# Mutating a minibinder against a YopX domain protein

A tryptophan on one of the target's strands was the most distinctive residue at this site on a YopX protein domain-containing protein. Around it lay other hydrophobic strand residues, a short helix and loops bearing charged side chains.

Target sequence: MKLKDFNFRIYDEKFVGCSDKLCKCHQTKFIYGDEAKTRLSELDENAIINLCTNYKDINGKKVYEGDIVKVKAPNYEELVIIDWRDSENKFVALKGKWKYEYNFHETLYGEFDIDKCEYLNTFEVVGNIYENEDLLKE

Starting binder, a 65-residue minibinder: GSSSSSSSSSSRRMQRLRNRFLAFFQYYLAQNGDDGDDEEDRQEIQQLLQQLEKVFERAAKRQQQ

Computed backbone of the complex, before any changes:
């Protein structure tokens, strides 16, 4: 087992990319992967660390703690927030305005469909709680 | 984060983050079905935690000045 599979990302409001607001190459306040591990000692106490679930959405994008994920089931779709529970050492999915906790794997994948040999749900990262709070209001 | 928090608030934040890293490391091992031969990974996690502790110590010293 290699440390490369132990992942997290760092969010810091002071991370500004390009000063040109029209430039999209540096519009994220996140640092990922080996850069996050290399720069950990440089951060101040205001930095937020998001744990990586190592799950990949329908587009191959990794799911992190703090992500807002759209789940598409056969008869509905919903937005969930991915969170970590220290007391139980596990990821959970938070649903609705009350933020009720649901099983992480079962929420994202749903039940297995034996006839199709596939899980019923698909899921896609659509934002995160630090930059996309507006998704939760709608 | 609260900007008006005392240094004890920063220490609690660091302790919580350390506990999260340790707990997440155990979760990571369980998900990947490790053979239990990950001494190298455990040492690397400890080094990451030590680096993080230094970050909070520097921040606490800056607030005292």

All structures and binding outcomes here were computed, and none was measured in a laboratory. Each mutant was built on and compared with the working design, the best binder so far. Mutations always refer to the binder. The starting design had no reliably modelled position on the target.

## Tryptophan in place of Phe24, alanine in place of Asp41

This mutant scored level with the working design and was dropped. A larger ring in the first helix and the loss of a charge in the second left the binder's placement uncertain.

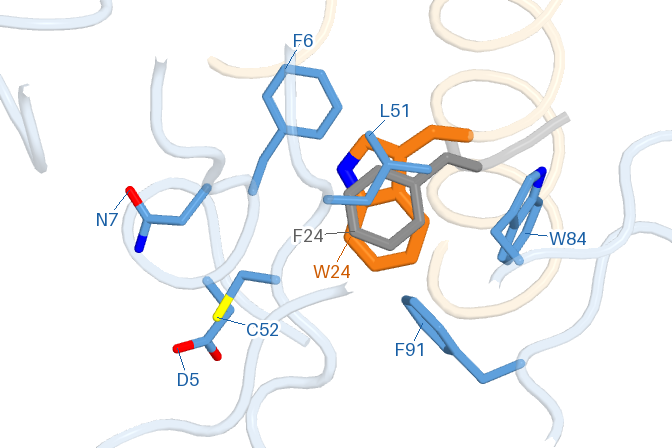
Tryptophan in place of Phe24 near target Phe6, Leu51 and Trp84, with the old side chain gray, the new one orange and target residues blue. Only one of the repeated predictions is pictured each time, with dashes for its possible hydrogen bonds; the description keeps to bonds found in a majority of the models.

## Asparagine in place of Arg16, methionine in place of Arg20, glutamine in place of Val55

The mutant scored below the working design. It gave up positive charge on the first helix and a hydrophobic side chain on the second, but neither model was reliable enough for contacts to explain the decline.

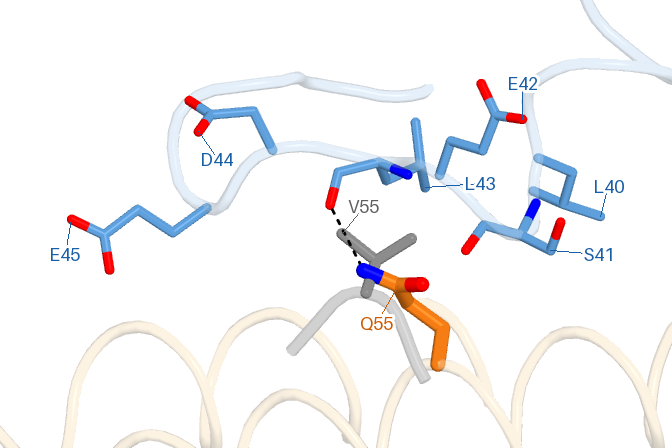
Glutamine in place of Val55, with the target stretch from Leu40 to Glu45.

## Phenylalanine in place of Leu48

Predicted binding was essentially unchanged, and leucine stayed. The aromatic ring on the second helix did not settle the binder into a definite position.

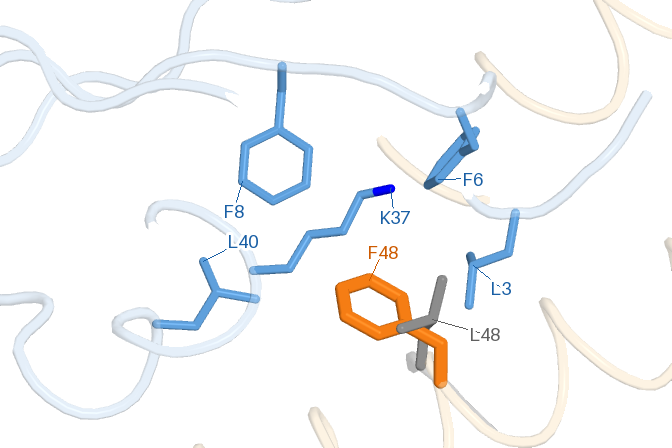
Phenylalanine in place of Leu48 near target Phe6, Phe8 and Leu40, with the old binder overlaid on the new pose.

## Tyrosine in place of Phe24, serine in place of Asp38

These mutations scored about the same as the working design and were not kept. The ring gained a hydroxyl and the loop between the helices lost a charge, yet docking remained ambiguous.

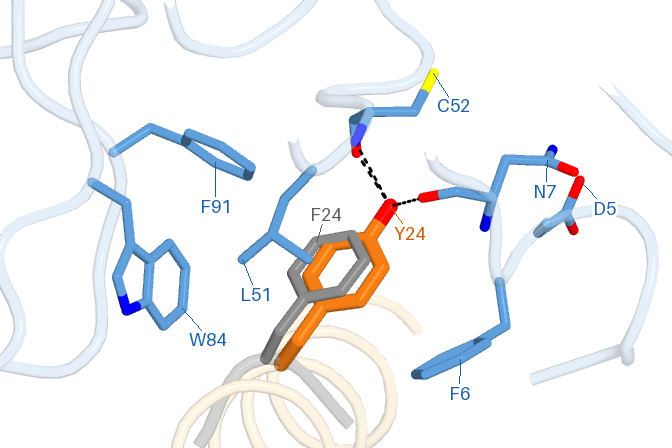
Tyrosine in place of Phe24 among target Asp5, Asn7, Cys52 and Trp84.

## Valine in place of Tyr28

The mutant was predicted to bind better and became the working design. The binder now had a credible pose, with Val28 on its first helix resting against target Asp5. A compact side chain may have let the helix approach this loop where tyrosine was too bulky, although there was no trustworthy earlier pose for comparison.

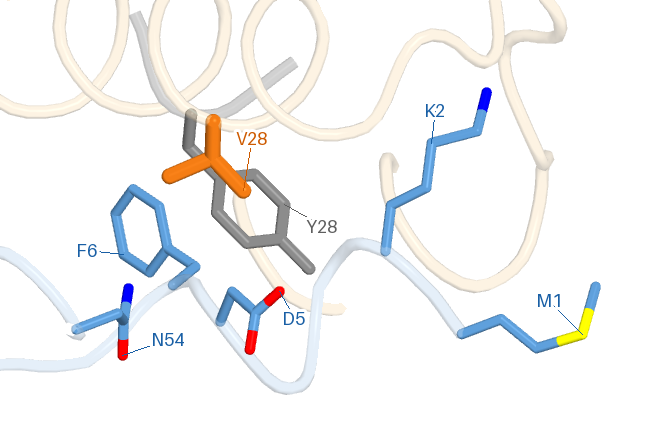
Valine in place of Tyr28 beside target Asp5 and Phe6.

## Tyrosine in place of Phe24, isoleucine in place of Asp34, glutamate in place of Asp41

This combination scored on a par with the working design and was set aside. Phe24 had sat among target Phe6, Leu51, Trp84 and Phe91. Tyrosine lost the Trp84 contact but added hydrogen bonds to the target backbone at Asp5, Asn7 and Cys52. Binder Ile34 only grazed target Met1, while Glu41 traded packing on target Leu3 for contacts with Met1 and the Lys2 backbone. The new hydrogen bonds brought no net gain in this company.

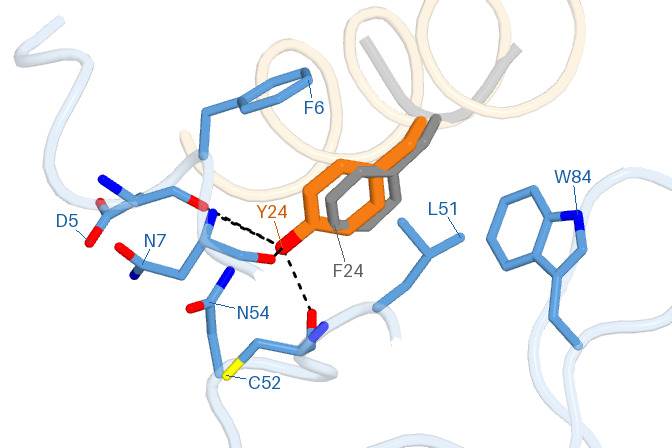
Tyrosine in place of Phe24, with target Asp5, Asn7, Cys52 and Trp84.

## Serine in place of Ala23, leucine in place of Asp41

The pair scored above the working design and was carried forward. Ala23 had simply touched target Asn89. Serine hydrogen-bonded to that residue and to the target's Asp86 backbone, and also packed against Trp84. On the second helix, Leu41 kept the aspartate's contact with target Leu3 and reached Phe6.

A hydroxyl beside polar groups and a leucine beside hydrophobic ones were both plausible gains. Together they apparently outweighed losses that included the salt bridge from binder Arg20 to target Asp86.

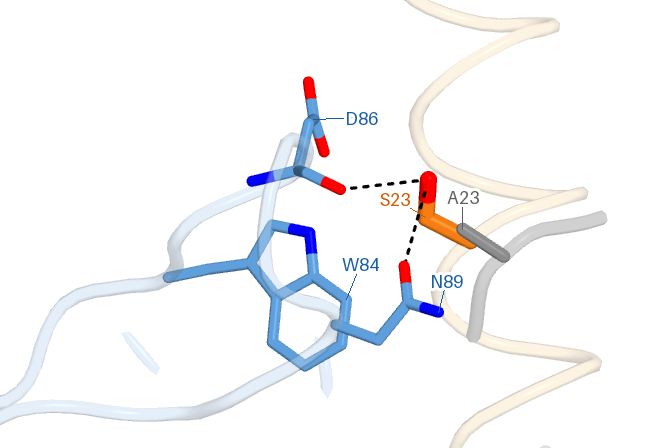
Serine in place of Ala23 beside target Trp84, Asp86 and Asn89.

## Tyrosine in place of Phe24, arginine in place of Gln26, valine in place of Lys54

Predicted to bind better, this mutant took over as the working design. Tyr24 again hydrogen-bonded to the target backbone at Asp5, Asn7 and Cys52, this time preserving all of the phenylalanine's packing, including Trp84. Arg26 lay against target Asn89, which glutamine had only brushed. Binder position 54 made no lasting contact before or after.

Tyrosine seemed well suited to a hydrophobic pocket edged with backbone groups. However, it had appeared in neutral mutants too, so the credit could not be given to it alone.

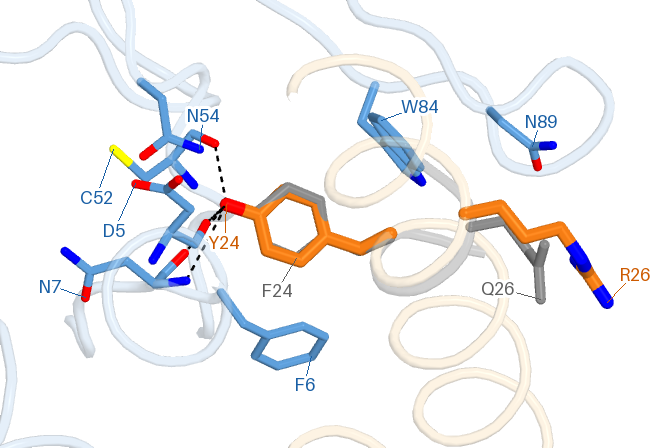
Tyrosine in place of Phe24 and arginine in place of Gln26, with target Phe6, Cys52, Trp84 and Asn89.

## Leucine in place of Ile45, phenylalanine in place of Leu48

The mutant scored below the working design. Ile45 had packed against target Phe6, whereas leucine merely skimmed Leu3. Phe48 retained target Phe6 and Phe8 but lost the leucine's contacts with Lys37 and Leu40. Both replacements were hydrophobic, suggesting that shape mattered on this face of the second helix.

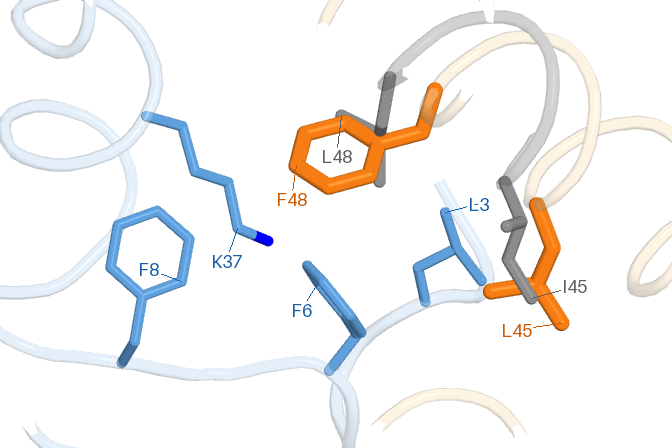
Phenylalanine in place of Leu48 and leucine in place of Ile45 near target Leu3, Phe6, Phe8 and Lys37, with the old binder overlaid on the new pose.

## Isoleucine in place of Glu44

There was no appreciable change in predicted binding, and glutamate was retained. Both side chains leaned on target Leu3. The binder picked up contacts with target Met1 but lost others at Lys2 and Ile49, so a more hydrophobic residue here offered no evident advantage.

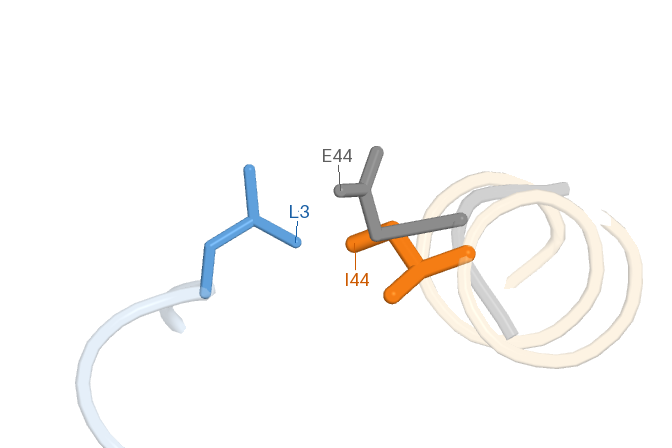
Isoleucine in place of Glu44 next to target Leu3.

## Phenylalanine in place of Leu17, glutamine in place of Tyr24

This mutant was predicted to bind far worse. It no longer had a dependable pose. Leu17 had packed against target Ile49, and Tyr24 had filled the pocket by target Trp84. Glutamine can form hydrogen bonds but lacks the ring's broad packing surface, a likely cause of the collapse. Crowding from Phe17 could also have contributed.

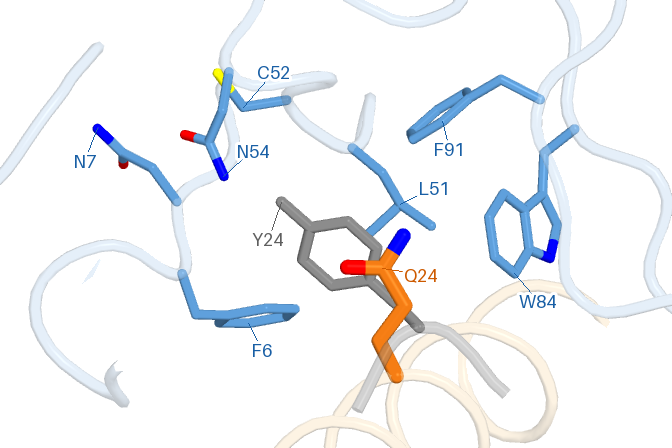
Glutamine in place of Tyr24 among target Phe6, Leu51, Trp84 and Phe91.

## Phenylalanine in place of Leu29, lysine in place of Ile45

The result scored below the working design. Leu29 had hardly reached target Lys2, and phenylalanine settled against Met1. Lys45 made no persistent contact where isoleucine had covered target Phe6, and the binder loop lost its salt bridges to target Lys2. As with leucine at position 45, giving up the Phe6 contact may have been costly.

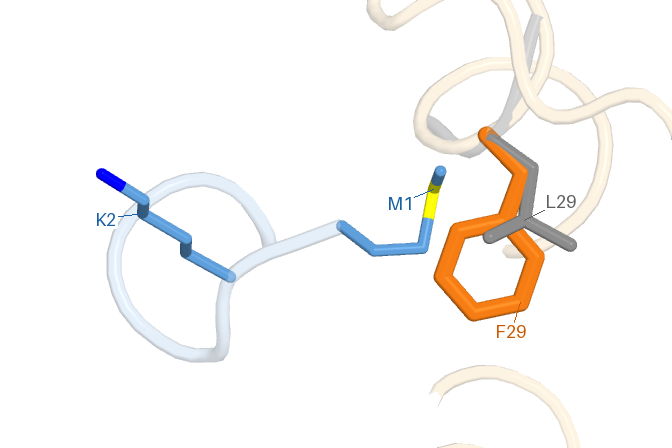
Phenylalanine in place of Leu29 near target Met1 and Lys2.

## Lysine in place of Leu41, arginine in place of Ala59

The model predicted worse binding than for the working design. Lys41 only brushed target Lys2 and Leu3, abandoning the leucine's packing on Leu3 and Phe6. Arg59 exchanged the alanine's contact with target Glu45 for packing on Asp44 and a hydrogen bond to the Leu43 backbone. A positive charge at binder position 41 probably suited neither the hydrophobic patch nor the neighbouring target lysine.

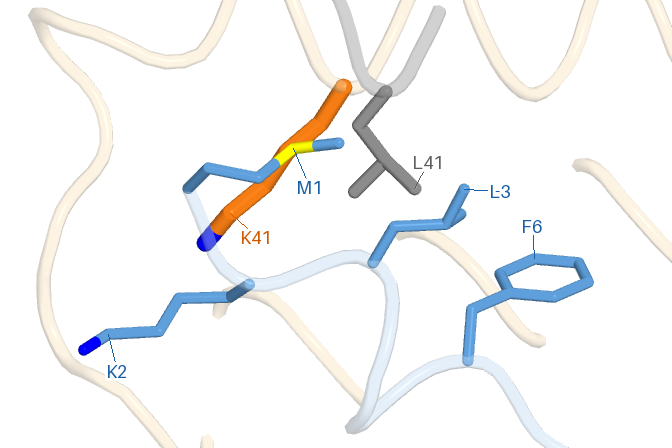
Lysine in place of Leu41, with target Lys2, Leu3 and Phe6.

## Isoleucine in place of Phe25, tyrosine in place of Arg58

These mutations also scored below the working design. Ile25 packed against target Phe6 more fully than phenylalanine had, but binder Leu41 lost Phe6 and Leu48 lost Phe8. Arg58 had hydrogen-bonded to the target backbone at Ser41 and Leu43, while tyrosine only rested on Ser41. Arginine suits the free carbonyls at the end of a helix, so losing those bonds may explain part of the decline.

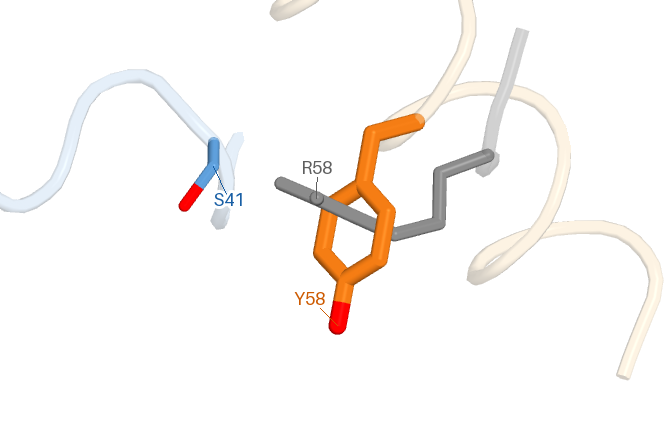
Tyrosine in place of Arg58 beside target Ser41, with the old binder overlaid on the new pose.

## Leucine in place of Ser10, isoleucine in place of Asp34

The mutant scored above the working design and replaced it. Leu10, early in the first helix, packed against target Glu45, where serine had made no stable contact. Ile34 left the interface, and the binder loop's salt bridges to target Lys2 disappeared, so they were evidently dispensable. Ile34 had already appeared in a neutral mutant, which hinted that Leu10 helped, though neither mutation was tested alone.

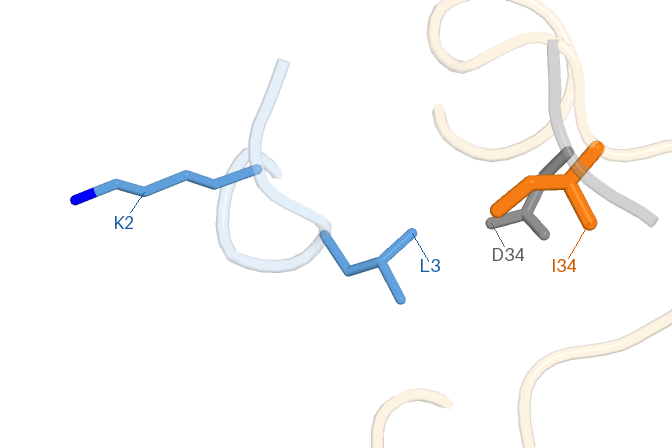
Isoleucine in place of Asp34, with target Lys2 and Leu3.

## Aspartate in place of Leu41, isoleucine in place of Glu44, phenylalanine in place of Leu48

This mutant was predicted to bind worse. Asp41 lost the leucine's hold on target Phe6. Ile44 touched target Met1 instead of forming the glutamate's salt bridge with Lys37. Phe48 kept target Phe6 and reached Leu3, but lost Phe8, Lys37 and Leu40. The second helix seemed to fit less well as a whole, and no single mutation could be blamed.

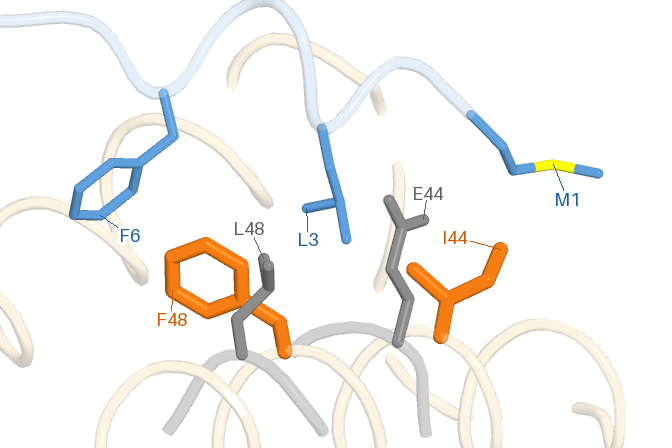
Phenylalanine in place of Leu48 and isoleucine in place of Glu44 near target Met1, Leu3 and Phe6.

## Lysine in place of Asn32, phenylalanine in place of Leu48, asparagine in place of Glu57

The mutant scored far below the working design. Asn32 had packed against target Met1, whereas lysine scarcely met Asp5. Phe48 held only target Phe8, and binder Glu44 and Gln51 lost their bonds to target Lys37. Binder position 57 stayed clear of the target. The ring may again have displaced the second helix, though the contacts did not fully explain the size of the drop.

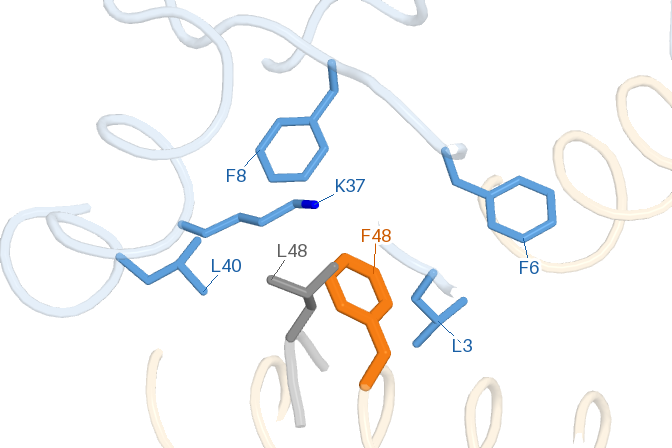
Phenylalanine in place of Leu48 among target Phe6, Phe8, Lys37 and Leu40.

## The final design

The best design carried Leu10, Ser23, Tyr24, Arg26, Val28, Ile34, Leu41 and Val54. It scored far above the start and had a confidently modelled interface.

Final sequence: GSSSSSSSSLSRRMQRLRNRFLSYFRYVLAQNGIDGDDEELRQEIQQLLQQLEVVFERAAKRQQQ

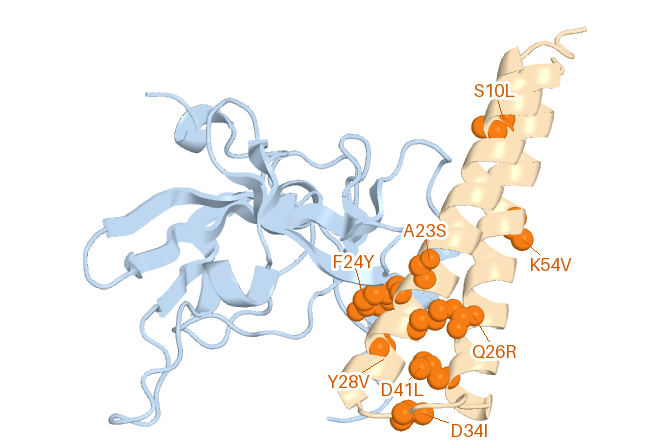
The final complex, with the target pale blue, the binder pale orange and side chains that differ from the start as orange spheres.

## What this target wants from a binder

On the binder's first helix, the predictions favored an aromatic ring at position 24, with tyrosine both packing by target Trp84 and bonding to the surrounding backbone. Binder Phe21 and Tyr27 extended that packing. Compact valine at position 28 was the only mutation that improved the design on its own. Serine at 23 suited the polar edge at target Asp86 and Asn89, and leucine at 10 reached target Glu45.

On the second helix, they favored aliphatic Leu41, Ile45 and Leu48 around target Phe6. Polar residues secured the margins: binder Glu44 paired with target Lys37, Arg62 paired with target Glu45, and Gln51 and Arg58 bonded to the backbone in and just beyond the target's short helix.

The predictions argued against glutamine at binder position 24, lysine or aspartate at 41, leucine or lysine at 45, and tyrosine at 58. Phenylalanine at 48 was neutral before the binder had a clear pose and appeared only in poorer mutants afterward. These cautions came from combined mutations, so each remains an inference about predicted binding.